User: What surface of erythropoietin, here from a Clupeocephala fish, does this nanobody cover?

Target: MLQKTGRGLLALLLIVLEWTRPGLPTPLRPICDLRVLDHFIKEARDAEVAMKSCREGCSLSDSVTVPQTTVDFDVWEKKNALEQAQEVQSGLWLLQQALSLLRTSVTNTAMHSHIDNSIRNLLSINAVLRSLNIQEYTPPASTAGLEGTWRVSSATDLLQVHVNFLRGKVRLLLLDAQACQQDVS

Starting nanobody: QVQLVESGGGPVEAGGSLRLSCAASGRNLDKYGLAWFRQAPGKEREFLSVLTWFDGEISIADSVKGRFTMSRDPAKITVYLQMNGLKPEDTAVYYCAATRILRYPYYGDPSLYDDWGQGTQVTVSS

A model of the two together, with the target as the first chain:
Amino acid sequence: MLQKTGRGLLALLLIVLEWTRPGLPTPLRPICDLRVLDHFIKEARDAEVAMKSCREGCSLSDSVTVPQTTVDFDVWEKKNALEQAQEVQSGLWLLQQALSLLRTSVTNTAMHSHIDNSIRNLLSINAVLRSLNIQEYTPPASTAGLEGTWRVSSATDLLQVHVNFLRGKVRLLLLDAQACQQDVS
Amino acid sequence: QVQLVESGGGPVEAGGSLRLSCAASGRNLDKYGLAWFRQAPGKEREFLSVLTWFDGEISIADSVKGRFTMSRDPAKITVYLQMNGLKPEDTAVYYCAATRILRYPYYGDPSLYDDWGQGTQVTVSS
């Protein structure tokens, strides 16, 4: 049985893999084509919807640190490109840590593919950010005491933060990135 | 700054429908949330719905969910509020508003909105 999403996902994955692999000439930047991000956001929403319907085996075992998701365009526009990238990369790292804990906490096997896909998508976004010559982010040793963060204790709230961070700050970084605003040669 | 012009208000009978329009103009409209509010006589402004322009996402207040829908026409830079099953309690001045602060999941605080239209009156007779 072929799932329709499987064909679209394969095509998007091939595009992402092509742009994240070293050695390719790069007049086009596929993450700057927001259809890839839109697909990742759709998968994050699908995970959130599935979690809301989950009756057993879908608990988060401990509260987790998550990024703020509010987008204030005036505050954002006053940050330089390095500050913007570090904010997004810090948030992606926090979500990767939180989703990894969720993955080990959840025993419901139907949810595993959703969480695994979400983790893979975060890694893909990070790989693309590196390919745009955005400065490499060095994560802290732990999530404790990080400024500009907060805590959630439900799996549903974590997945909602995940959706909102992708649709907000990640999208905003890609829309405003100077590398994405250059003409394609 | 965004300029906002509402239209489409007027009298309507209970159970009827209206579609409100809000034409927006300004710079960088893709970095705004556009919202509908209403204010009945003697009441505070009430959030109805918001559309985030750069991704087209819509949130609708629970109080009107199922009766009101929001949409946009990107070519006209216009948002709409389709109001069905109107009741006398829906009588109010309806406002379009714009914000550059997108608080997920909550947009309903009027203090977030710096730009407002002049409003359009909707009057629902019993």

Model: It covers a loop, T69 to D72, the helical stretch from F73 to E77, a helix face from N164 to D176, and R45. Numbering runs sequentially along each chain, without an antibody scheme. All structures and binding changes here are computed predictions, not laboratory measurements. Each trial is compared with the template, the best design so far.

User: Is the nanobody swap R100Y likely to hurt the interaction?

Model: Yes, the predicted loss is large. In CDR3, R100 lies against the target's F73 and D74, forms salt bridges with D74 and E77, and hydrogen-bonds to F73 backbone to backbone. The tyrosine variant cannot be placed reliably, plausibly because an uncharged ring cannot pair with those acids.

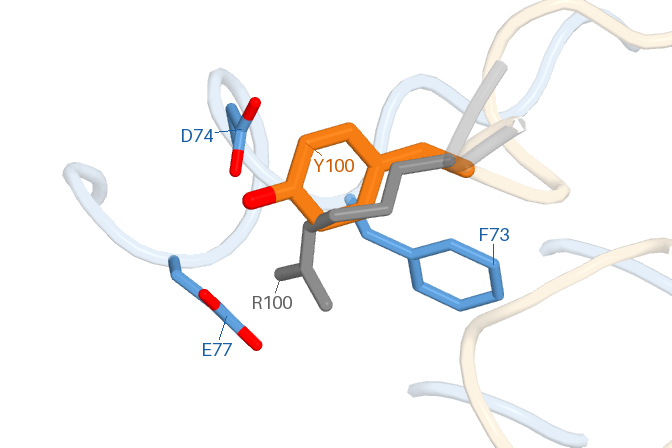
R100Y laid onto the earlier pose, with the old side chain gray, the new one orange, and target residues F73, D74 and E77 blue. In every panel, a dashed line is a polar contact in that particular model; a bond that most other predictions lack is treated as absent in the text.

User: Do D30R and T52V together improve or worsen predicted binding?

Model: They improve it, and both enter the template. Position 30 in CDR1 makes no lasting target contact with either side chain, and position 52 in CDR2 only grazes the target's R167 before and after. The contacts don't explain the gain, and neither swap can be credited alone.

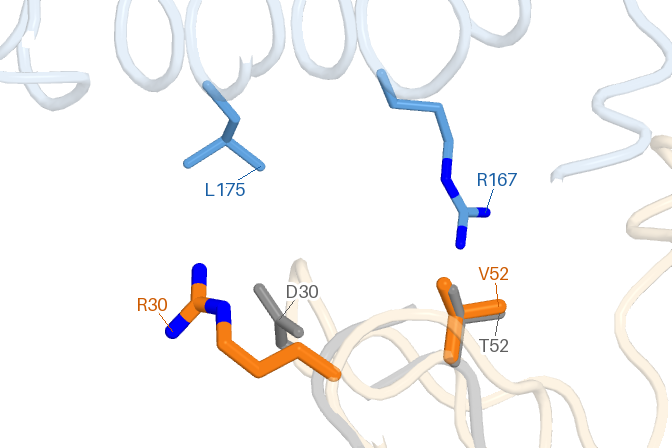
T52V and D30R, with target residues R167 and L175.

User: Describe how the I101L variant compares with the template.

Model: It is predicted to bind more weakly, so I101 stays. Both side chains rest against the target's D72, leaving no obvious cause. Isoleucine branches closer to the backbone, which may suit this stretch of CDR3.

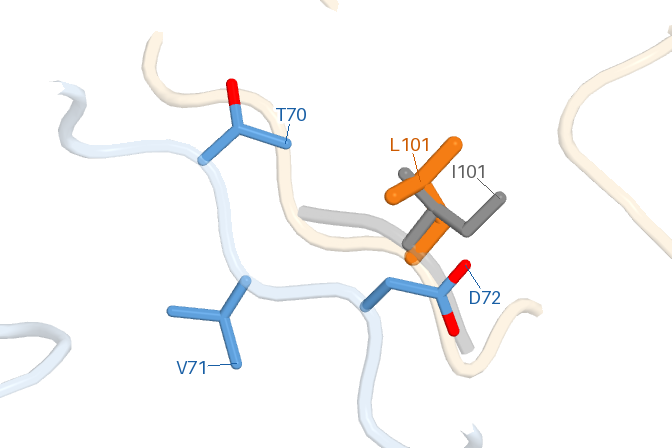
I101L beside target residues T70, V71 and D72.

User: True or false: P105G strengthens predicted binding.

Model: True, it improves, and G105 joins the template. P105 in CDR3 touches the target's Q160, whereas glycine has no steady partner. Since the gain comes despite that loss, a freer backbone may be letting the loop settle better.

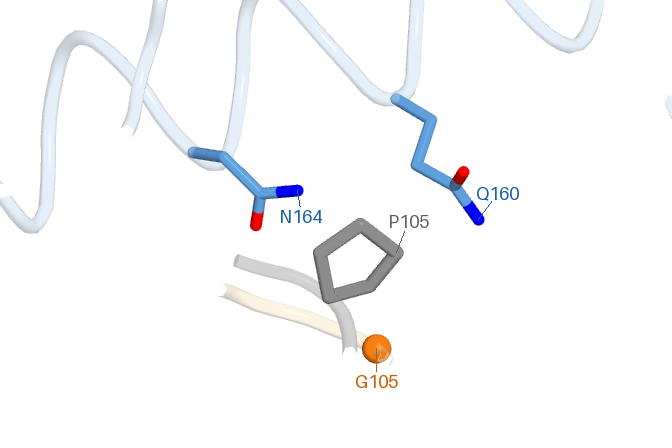
P105G near target residues Q160 and N164.

User: Is I101H likely to hurt the interaction?

Model: Yes, it likely does, and it is dropped. Histidine meets the target's D72 just as isoleucine does, but adds no salt bridge or hydrogen bond. As with leucine, the contacts don't account for the loss, though isoleucine's shape may matter.

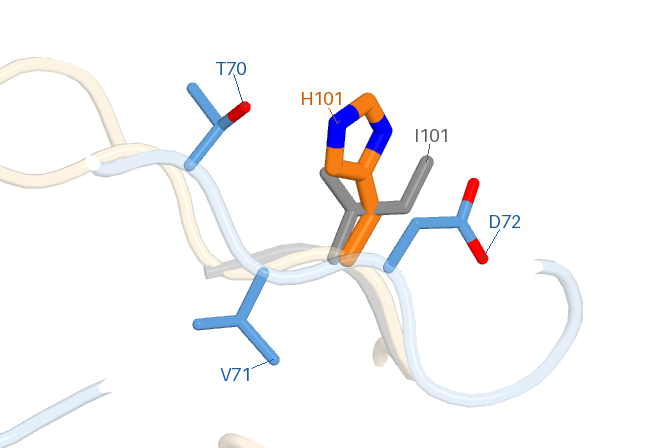
I101H beside target residues T70, V71 and D72.

User: Does Y104F improve or worsen predicted binding?

Model: Neither; it looks neutral, and the template keeps tyrosine. Y104 in CDR3 nestles against the target's T69, N164 and R167. Phenylalanine retains these and also reaches V71 and G168, suggesting that the hydroxyl is dispensable in this template.

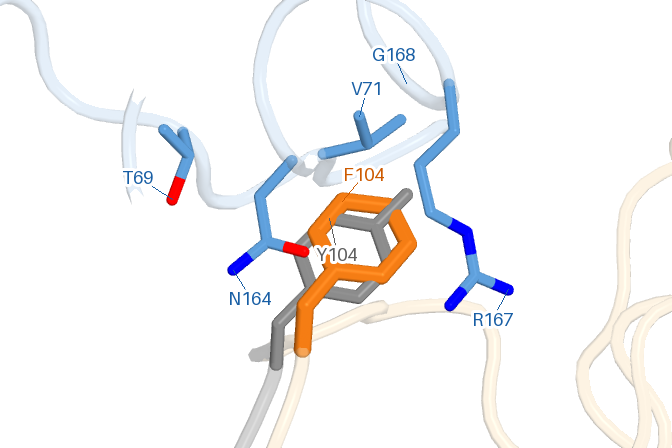
Y104F among target residues T69, V71, N164, R167 and G168.

User: How does the L102P variant compare with the template?

Model: It is predicted to bind far more weakly. L102 in CDR3 sits against the target's V71 and F73, and its backbone hydrogen-bonds to that of V71. With proline, no dependable pose emerges. Proline lacks an amide hydrogen and restricts the backbone, so it may disrupt that pairing.

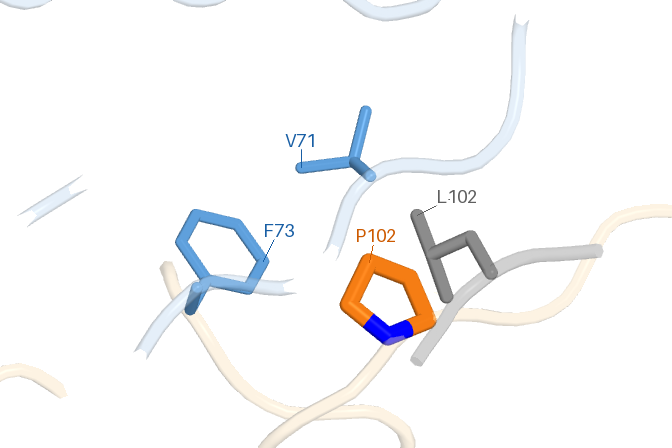
L102P with target residues V71 and F73.

User: True or false: K31R, G33A and Y107L together strengthen predicted binding.

Model: True, and all three are carried forward. In CDR1, arginine does what K31 does in the template, leaning on the target's F73 and forming salt bridges with E77 and D176. Position 33 in CDR1 and position 107 in CDR3 have no stable target contact before or after. With the contacts unchanged, the source of the gain is unclear.

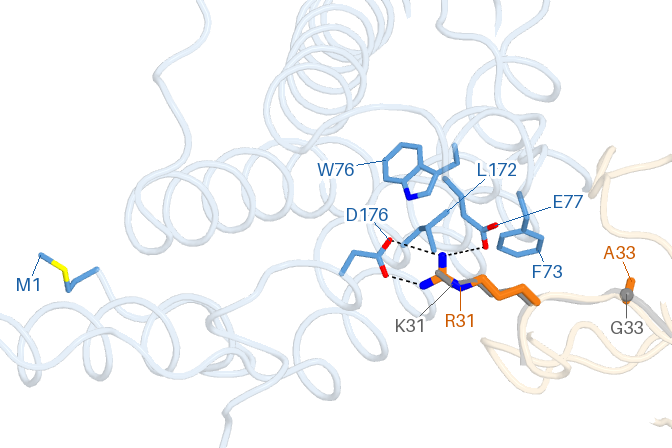
K31R and G33A, with target residues including F73, E77 and D176.

User: Are N28R, L102F and Y104T together likely to hurt the interaction?

Model: Yes, severely in the prediction. In the template, CDR1's N28 hydrogen-bonds to the target's E77, L102 meets V71 and F73, and Y104 lies across T69, N164, R167 and G168. The variant has no reliable placement. Phenylalanine may crowd leucine's spot, or threonine may leave a gap, but the effects cannot be separated.

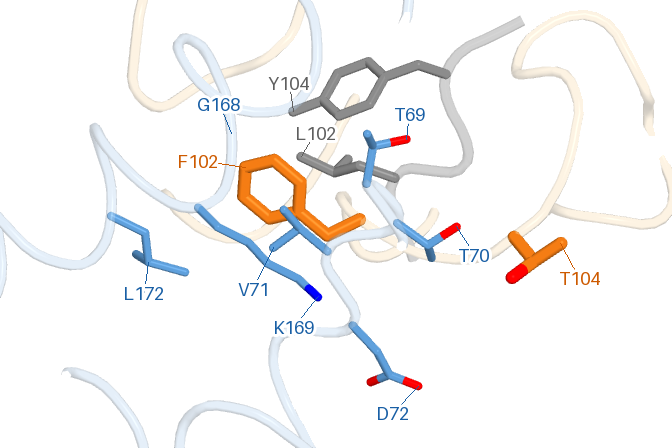
L102F and Y104T laid onto the earlier pose, with target residues including T69, V71 and G168.

User: Do N28Y, R31M and Y104L together improve or worsen predicted binding?

Model: They worsen it greatly, and the complex becomes uncertain. The swaps replace the amide that bonds to the target's E77, the positive charge that pairs with E77 and D176, and the ring against N164 and R167. Any of these could contribute.

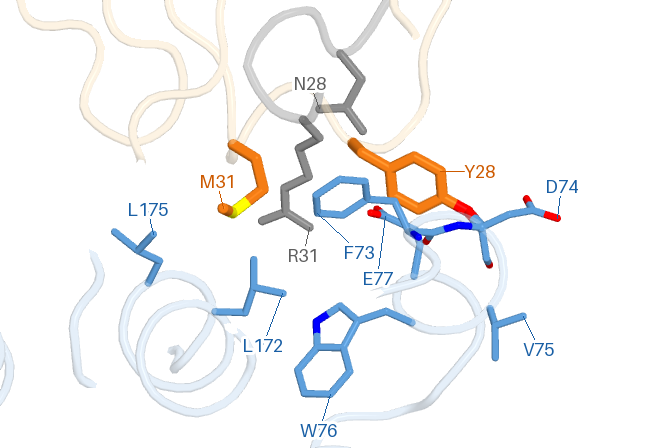
R31M and N28Y, with target residues including F73, W76 and E77.

User: Describe how the variant with R31K and Y104F compares with the template.

Model: Its predicted binding is far weaker. K31 keeps the target's F73 and E77 but loses D176, while F104 keeps N164, R167 and G168 but loses T69. A new salt bridge from the nanobody's E57 to the target's R167 does not compensate. Earlier templates carry lysine, and Y104F alone looks neutral in one of them, so the cost may depend on the pairing or on the other swaps now present.

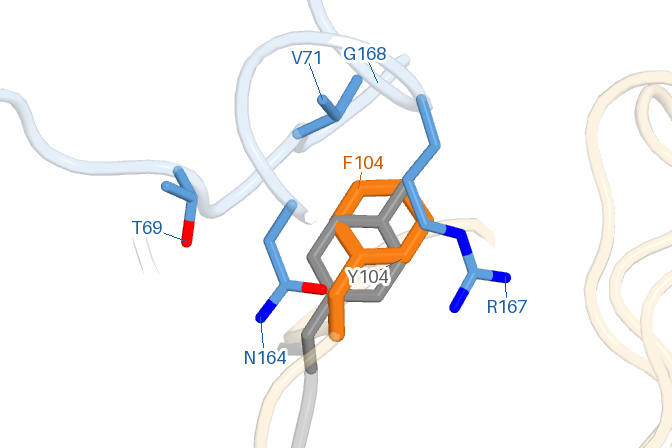
Y104F with target residues T69, V71, N164, R167 and G168.

User: True or false: D55Y strengthens predicted binding.

Model: False; it gets much weaker. D55 in CDR2 forms a salt bridge with the target's R167 and rests against R171. The tyrosine variant finds no convincing pose, probably because a bulky neutral ring suits these arginines less than a small acid does.

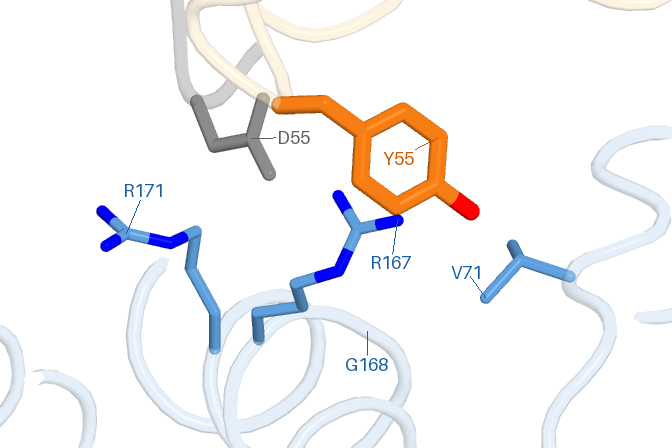
D55Y with target residues V71, R167, G168 and R171.

User: Is R100G likely to hurt the interaction?

Model: Yes, a large loss is predicted. Glycine merely brushes the target's V71, D72 and F73, without arginine's salt bridges or backbone hydrogen bond. The nanobody shifts, and its N28 loses E77, L102 loses F73, and Y104 loses T69. This suggests that R100 helps hold its neighbors in place.

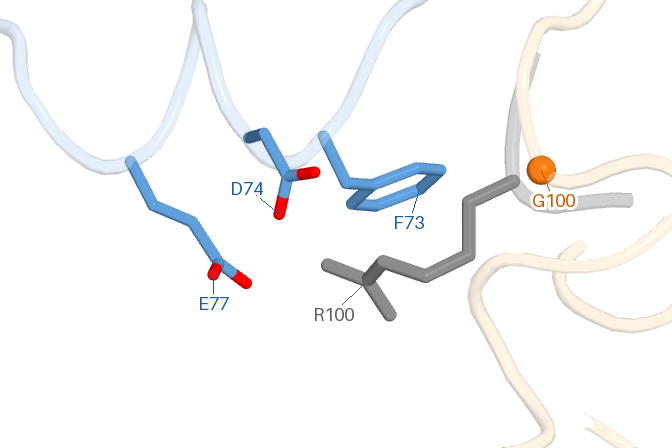
R100G with target residues F73, D74 and E77.

User: Does R100N improve or worsen predicted binding?

Model: It worsens it sharply, leaving no trustworthy pose. Asparagine can hydrogen-bond, but it is short and neutral, so polarity alone seems unable to replace arginine's pairing with the target's D74 and E77.

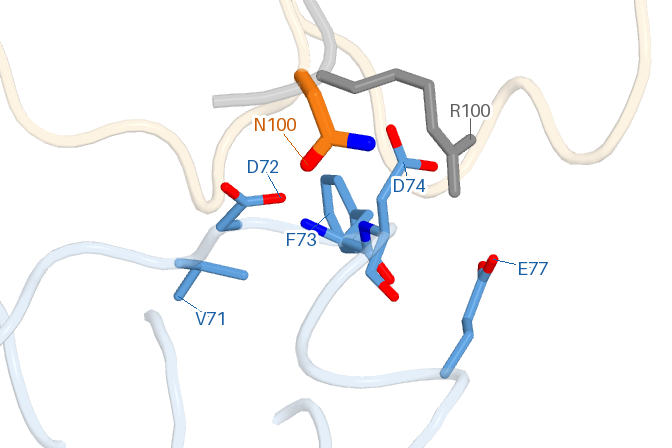
R100N laid onto the earlier pose, with target residues V71 to D74 and E77.

User: How does the variant with R100K and L102I compare with the template?

Model: It is predicted to bind more weakly. K100 keeps only the salt bridge to the target's D74. I102 keeps its contact and backbone bond with V71, but loses F73. Elsewhere, the nanobody's F54 gains V71 and E57 pairs with R167, while N28 loses E77. The drop is milder than with neutral residues at 100, which fits a role for charge, though neither swap is isolated.

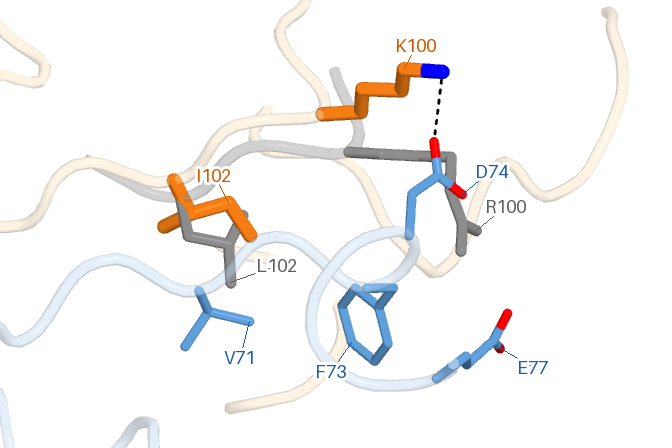
R100K and L102I, with target residues V71, F73, D74 and E77.

User: True or false: Y32I strengthens predicted binding.

Model: False; it is essentially unchanged, so Y32 stays. Either side chain at this CDR1 position only skims the target's F73, so the ring probably contributes little to the interface.

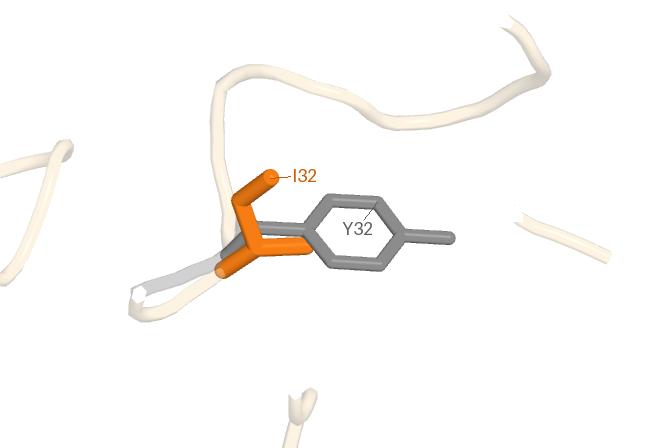
Y32I, with no target residue close enough to be drawn.

User: Which design is best overall, and what does this target want?

Model: The best carries D30R, K31R, G33A, T52V, P105G and Y107L. It is predicted to bind far better than the starting nanobody, with a confidently modelled interface.

Final nanobody: QVQLVESGGGPVEAGGSLRLSCAASGRNLRRYALAWFRQAPGKEREFLSVLVWFDGEISIADSVKGRFTMSRDPAKITVYLQMNGLKPEDTAVYYCAATRILRYGYLGDPSLYDDWGQGTQVTVSS

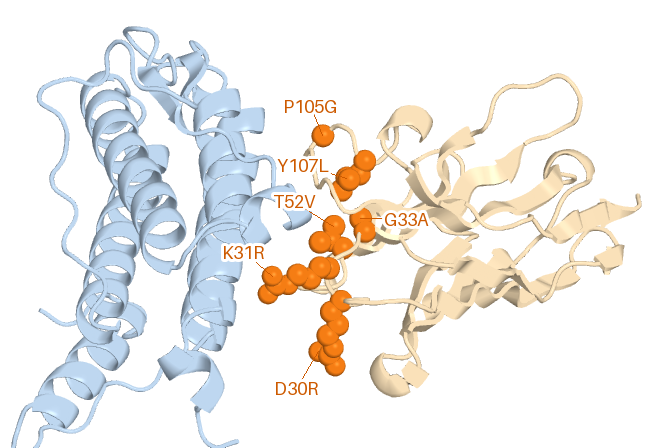
The final complex, with the target pale blue, the nanobody pale orange, and side chains that differ from the start as orange spheres.

The predictions favor matching the target's charged patches. On the acidic side, nanobody R100 pairs with D74 and E77, and R31 with E77 and D176, while N28 adds a hydrogen bond to E77. On the basic side, nanobody D55 pairs with R167, and E57 with R45. Between them, the target's F73 is surrounded by nanobody R31, F54, R100 and L102. F54, E57 and R103, which touches the target's T70, are never swapped, so their importance is untested.

Along CDR3, the predictions favor isoleucine at 101, leucine at 102 with its backbone bond to the target's V71, an aromatic ring at 104, most safely tyrosine, and glycine at 105. They disfavor neutral residues at 100, tyrosine at 55, proline at 102, leucine or histidine at 101, and K31 combined with F104. Apart from K31R, the retained swaps leave side chains with little or no target contact, so the pattern is to preserve the central contacts and vary the residues around them.